The target is Protease I, from bacteria.

Target sequence: MDQPLAGKSIAILVANGFEELEMTEPQRALLKTGATLRTISPEQGLVNGWHGKSWGHYFPVDKQVGEVLGADYDMLLLPGGERSVTKLQQSAHTRRIVGHFLDAGKPIAAIDQGIQLLAIPGKLKGRTLAAPEVVRAELEAAGGKISDEALVVDNVTITALGHDELAAFVEQVVKVFSEAAAVRKAA

Starting binder sequence: GRRRFSREEKYFARQQILVLRNVLRRRRRRGDDDDEDEEELRGMLRSIAWFYYNYLGDGEESEEEIFERFYNMSEEQLERLLRFFEYVARQ

Every structure and binding outcome described here was predicted by computation, and none was measured.

## Candidate 1

The change R7->Y, in the binder's first helix, reduced predicted binding relative to the baseline, which was the starting design. The arginine had formed a hydrogen bond with the backbone of target L31, whereas the tyrosine only packed against that residue. A long, flexible donor can reach a backbone carbonyl more readily than a rigid ring can, and the new packing apparently did not repay the lost bond.

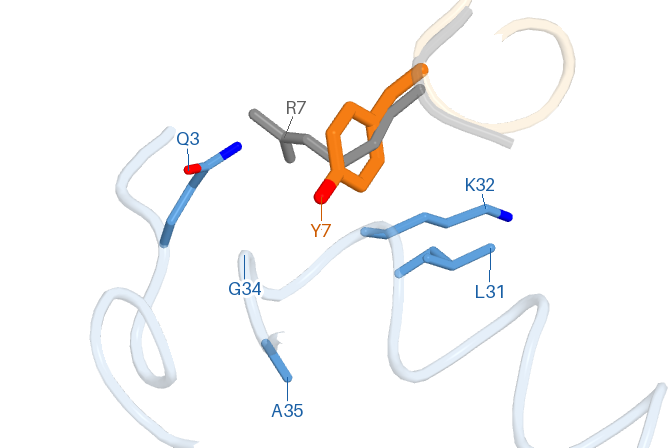
R7->Y near target L31, K32 and G34, with the old side chain in gray, the new one in orange and target residues in blue. Throughout, dashed lines are the polar contacts of just the one model drawn; only those that persist from model to model count as bonds in the text.

## Candidate 2

With E40->M, in the second helix, predicted binding was essentially unchanged. The glutamate had only grazed target Y58, and the methionine settled against it. Methionine is a natural partner for an aromatic ring, but the extra contact brought no clear benefit, and the baseline kept E40.

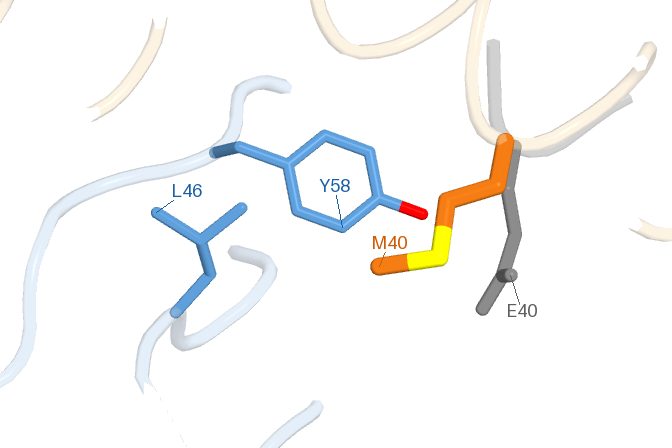
E40->M beside target L46 and Y58.

## Candidate 3

R46->V, also in the binder's second helix, gave a poorer predicted binder. Both side chains made only marginal contact with target H57, so the contacts do not explain the result. Valine's lower preference for helices may have contributed.

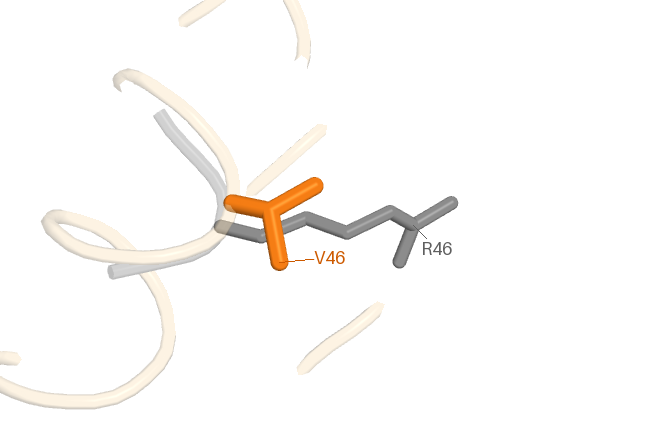
R46->V, with no target residue close enough to be drawn.

## Candidate 4

The first-helix combination Q15->K + L18->N + V19->I came out far behind in the prediction. In the baseline, binder Q15 and L18 rested on target P60, while V19 lay at the fringe of target L46 and Y58. The variant had no reliable bound pose from which to read new contacts. Adding charge and polarity around a nonpolar proline ring could be costly, but no single change can be blamed.

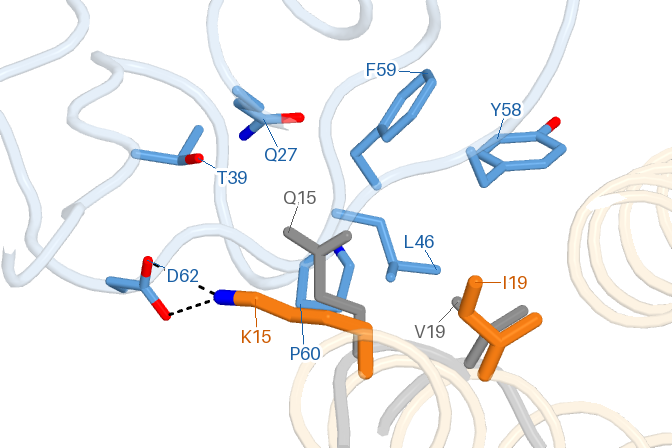
Q15->K and V19->I near target L46, Y58, P60 and D62.

## Candidate 5

G43->V was computed to be strongly unfavorable. This second-helix glycine had just brushed target Y58, and with valine the binder could not be placed with confidence. Glycine has no side chain, so it may leave room for the helix to approach the target's ring, room that a branched residue would fill.

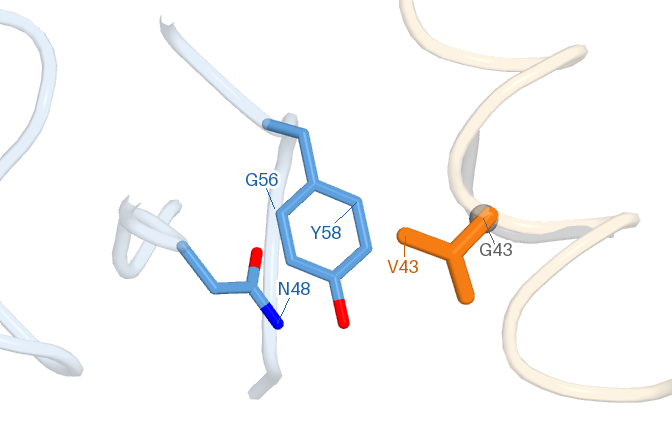
G43->V near target N48, G56 and Y58.

## Candidate 6

After S47->V, the modelled interaction got much weaker. The serine, in the second helix, had packed against target H57 and hydrogen-bonded to the backbone of target Y58. No dependable pose emerged for the variant. Valine has no hydroxyl to offer an exposed backbone group on a strand, so the missing polar link is a plausible cause, although added bulk was also possible at this stage.

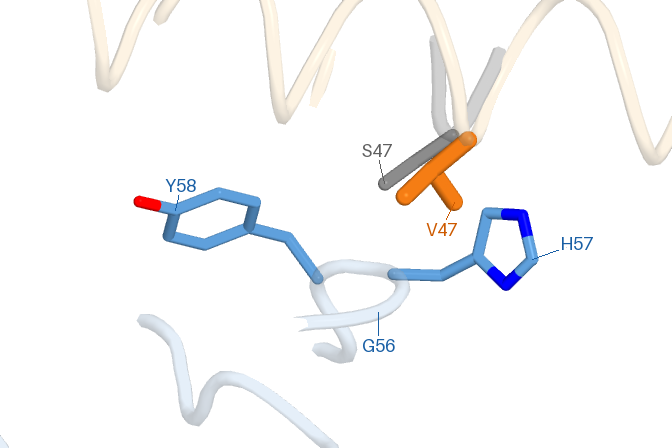
S47->V, laid onto the baseline's pose, beside target G56, H57 and Y58.

## Candidate 7

Y11->H sharply reduced predicted binding. From the first helix, the tyrosine had hydrogen-bonded to target Q27 and lain against target L31 and L37. With histidine, the binding arrangement became uncertain. Its ring is smaller and more polar, which probably makes it a poor cover for two leucines.

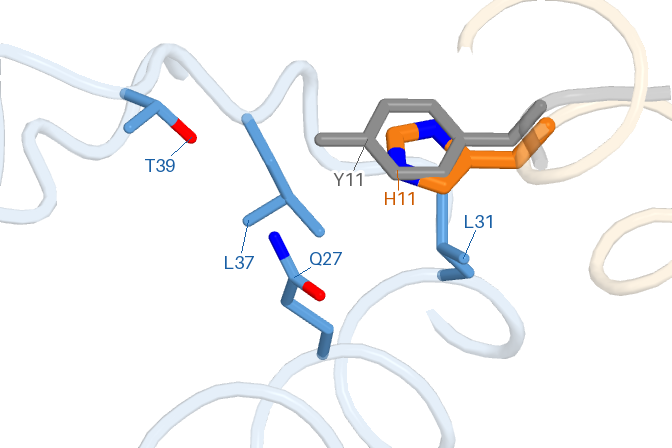
Y11->H among target Q27, L31, L37 and T39.

## Candidate 8

F12->M, one position along, finished about level with the baseline in the prediction. The phenylalanine had skimmed target Q27, R28 and L31, and the methionine made no consistent contact with the target. There seems to have been little to lose at this edge of the interface, and F12 stayed.

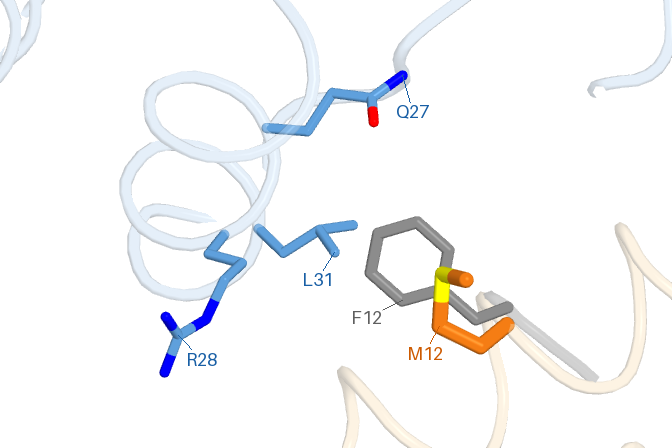
F12->M near target Q27, R28 and L31.

## Candidate 9

F12->L + G43->R + W50->S made a much poorer predicted binder. Binder F12 and G43 had made only glancing contacts, while W50, in the second helix, had leaned on target H57. The variant lacked a trustworthy pose. A large side chain at position 43 would fit the crowding suspected in candidate 5, but this candidate did not separate the three changes.

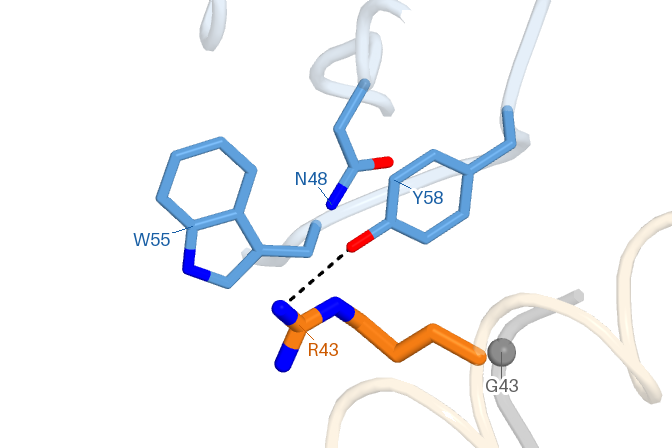
G43->R near target N48, W55 and Y58.

## Candidate 10

For E8->V + Y11->R + W50->H, the modelled interaction got far weaker. Binder E8, in the first helix, had formed a salt bridge with target R28 and packed against R28 and L31. No convincing pose was found after the changes. Valine cannot form that bridge, arginine at position 11 would bring a charge to the target's leucine patch, and histidine at position 50 offers target H57 a smaller ring. Any of these could have contributed.

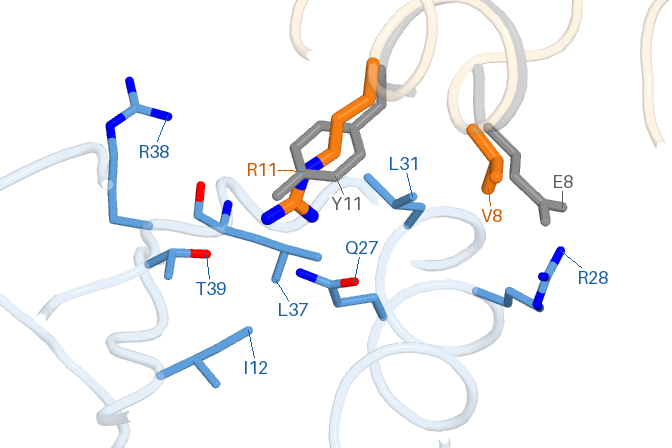
Y11->R and E8->V, laid onto the baseline's pose, near target Q27, R28, L31 and L37.

## Candidate 11

R7->Y + Q15->R + S47->L was computed to be very unfavorable. The original residues had supplied hydrogen bonds to the backbone of target L31 and Y58, along with packing on target P60 and H57. The variant's placement was too uncertain to assign contacts. It repeated the change from candidate 1 and again removed the hydroxyl at position 47, so the loss need not have come from Q15->R.

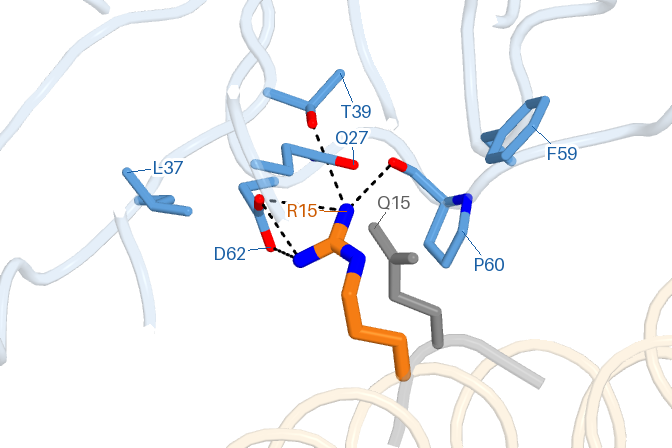
Q15->R near target F59, P60 and D62.

## Candidate 12

Predicted binding fell steeply with E8->D + F12->Y + W50->Q. Again there was no reliable pose to examine. Aspartate keeps the charge of binder E8 but is one carbon shorter, so it might not reach target R28 as well. The other changes added a hydroxyl near target R28 and L31 and removed a ring from beside target H57, leaving the cause unresolved.

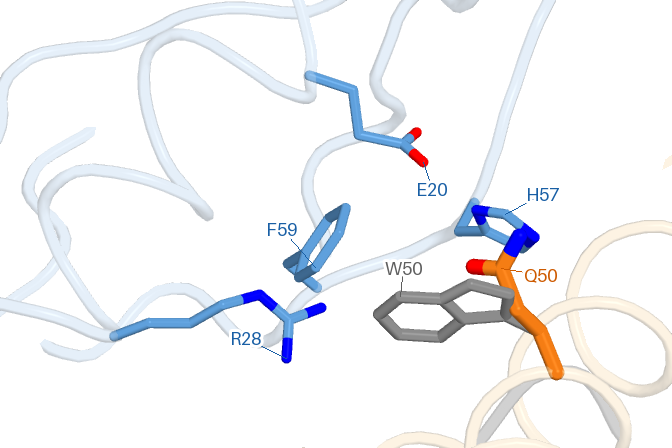
W50->Q, laid onto the baseline's pose, near target R28, H57 and F59.

## Candidate 13

N22->H, in the first helix, improved predicted binding and became the new baseline. The asparagine had packed against target L46 alone. The histidine kept that contact and also reached target G45, in the adjoining loop. A flat ring offers more surface than an amide while remaining polar, which may suit a spot where glycine leaves the target's backbone exposed.

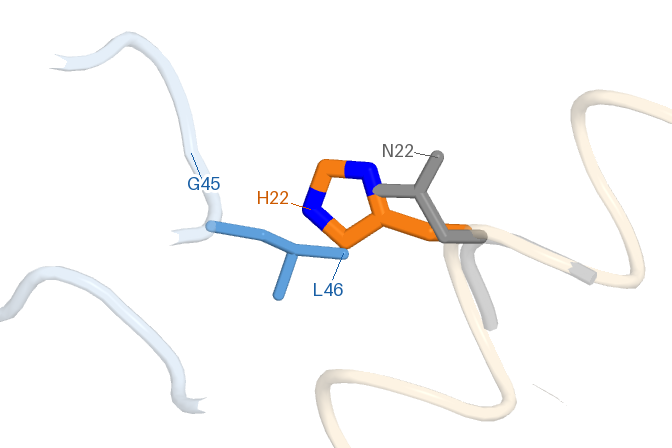
N22->H against target G45 and L46.

## Candidate 14

S47->T + Y55->Q + A89->V came out ahead of that baseline in the prediction, and all three changes were carried forward. The threonine kept the serine's contact with target H57 and its hydrogen bond to the Y58 backbone, and it added packing on Y58. Binder V19 also came to rest on target P60. Meanwhile, the glutamine gave up the hydrogen bond from binder Y55 to target R28, and position 89, in the fourth helix, had no consistent target contact before or after.

The threonine is a plausible source of the gain, though it was not tested alone. Its shape is close to that of the valine in candidate 6, which suggests that the hydroxyl matters more at position 47 than small size.

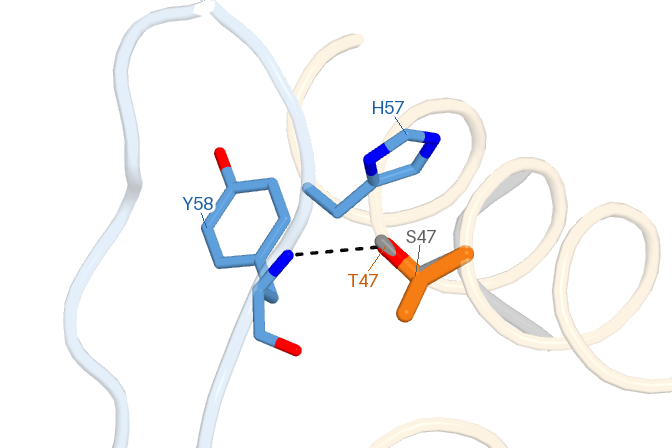
S47->T against target H57 and Y58.

## Candidate 15

F12->L + Q15->K + E40->Y was a far poorer predicted binder. The lysine stayed on target P60 and gained a salt bridge with target D62, and the tyrosine extended position 40's packing from target Y58 to L46 as well. The leucine, however, lost the contacts that binder F12 made with target R28 and L31 in this baseline. That loss may have mattered, although candidate 8 had tolerated replacing F12. The contacts do not readily account for so large a drop, and they show that a new salt bridge does not guarantee a better prediction.

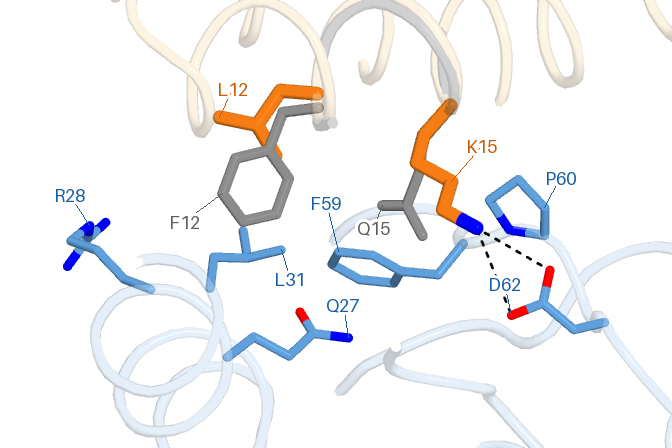
Q15->K and F12->L near target R28, L31, P60 and D62.

## Candidate 16

With M44->R, in the second helix, predicted binding was greatly reduced. Both residues packed against target L46 and Y58, so the partners were the same but the chemistry differed. Methionine suits this nonpolar surface, whereas arginine probably has to shed water from its charged group with no acidic partner to compensate.

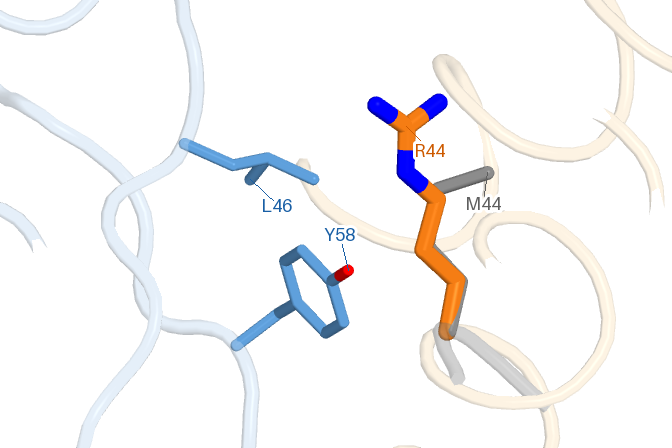
M44->R against target L46 and Y58.

## Candidate 17

Y11->F + W50->S + Q55->Y was computed to be favorable, and it became the baseline. In the previous baseline, binder Y11 had packed only against target L31, while the phenylalanine covered Q27, L31 and L37. Restoring tyrosine at position 55 recovered the hydrogen bond to target R28. The serine kept the tryptophan's contact with target H57 but not with F59. Elsewhere, binder R7 lost its packing and backbone hydrogen bond at target G34, and binder E8 lost touch with target L31.

The credit cannot be divided among the three changes. Still, this design needed neither a hydroxyl at position 11 nor a large ring at position 50. The trouble with histidine in candidate 7 therefore seems more likely to have been lost nonpolar surface than a lost hydrogen bond.

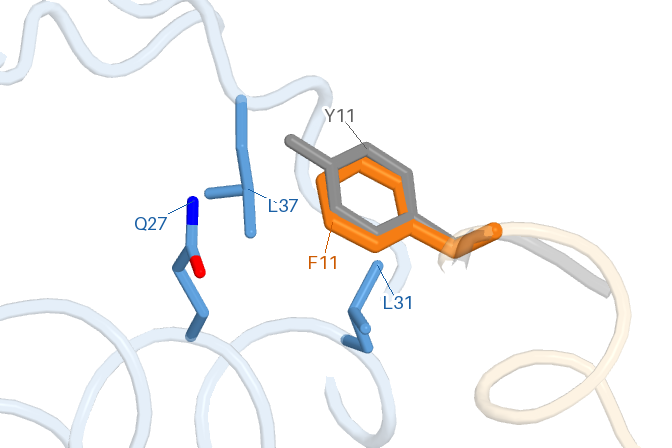
Y11->F against target Q27, L31 and L37.

## Candidate 18

V19->E made the modelled interaction much weaker. The valine, in the first helix, had lightly touched target L46, Y58 and P60, and the glutamate variant could not be positioned with confidence. A negative charge beside these largely nonpolar residues would probably be costly to bury. Even a position with little contact can restrict which chemistry fits.

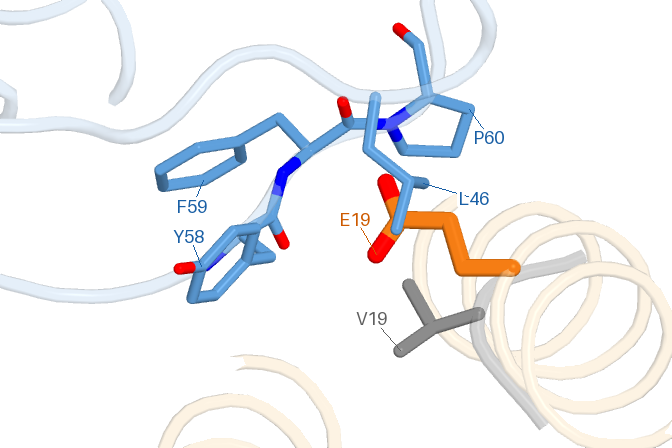
V19->E, laid onto the baseline's pose, near target L46, Y58, F59 and P60.

## What the predictions favor

Candidate 17 was the best design overall, a far better predicted binder than the start, with a confidently modelled interface. Its net changes were Y11->F + N22->H + S47->T + W50->S + A89->V.

Final binder sequence: GRRRFSREEKFFARQQILVLRHVLRRRRRRGDDDDEDEEELRGMLRTIASFYYNYLGDGEESEEEIFERFYNMSEEQLERLLRFFEYVVRQ

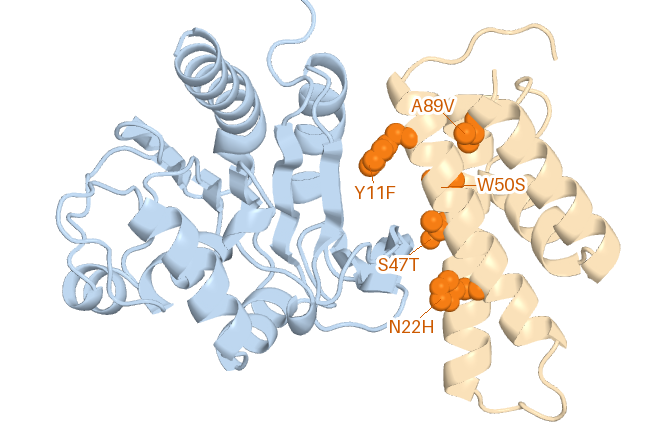
The final complex, with the target in pale blue, the binder in pale orange and the side chains that differ from the start as orange spheres.

The predictions favor a binder whose first two helices cover two patches of the target. At the patch formed by target Q27, R28, L31 and L37, they favor a largely nonpolar aromatic ring at binder position 11, with polar links around it. Binder R7 bonds to the backbone of target L31, while binder E8 and Y55 engage target R28 through a salt bridge and a hydrogen bond. Binder F12 adds packing on that arginine.

At the patch running from target G45 and L46 to H57, Y58 and P60, they favor histidine at binder position 22, nonpolar methionine at 44 and a small hydroxyl-bearing residue at 47 to bond with the target's Y58 backbone. Binder Q15 and L18 cover target P60, and serine can suffice at position 50.

The changes to avoid, according to the predictions, are charge at binder positions 19 and 44, bulk at 43, histidine at 11, tyrosine at 7, valine at 46 and loss of the hydroxyl at 47. Extra contacts alone did not reliably help, and the favored designs paired nonpolar target surfaces with nonpolar side chains while keeping the hydrogen bonds to the target's backbone at L31 and Y58.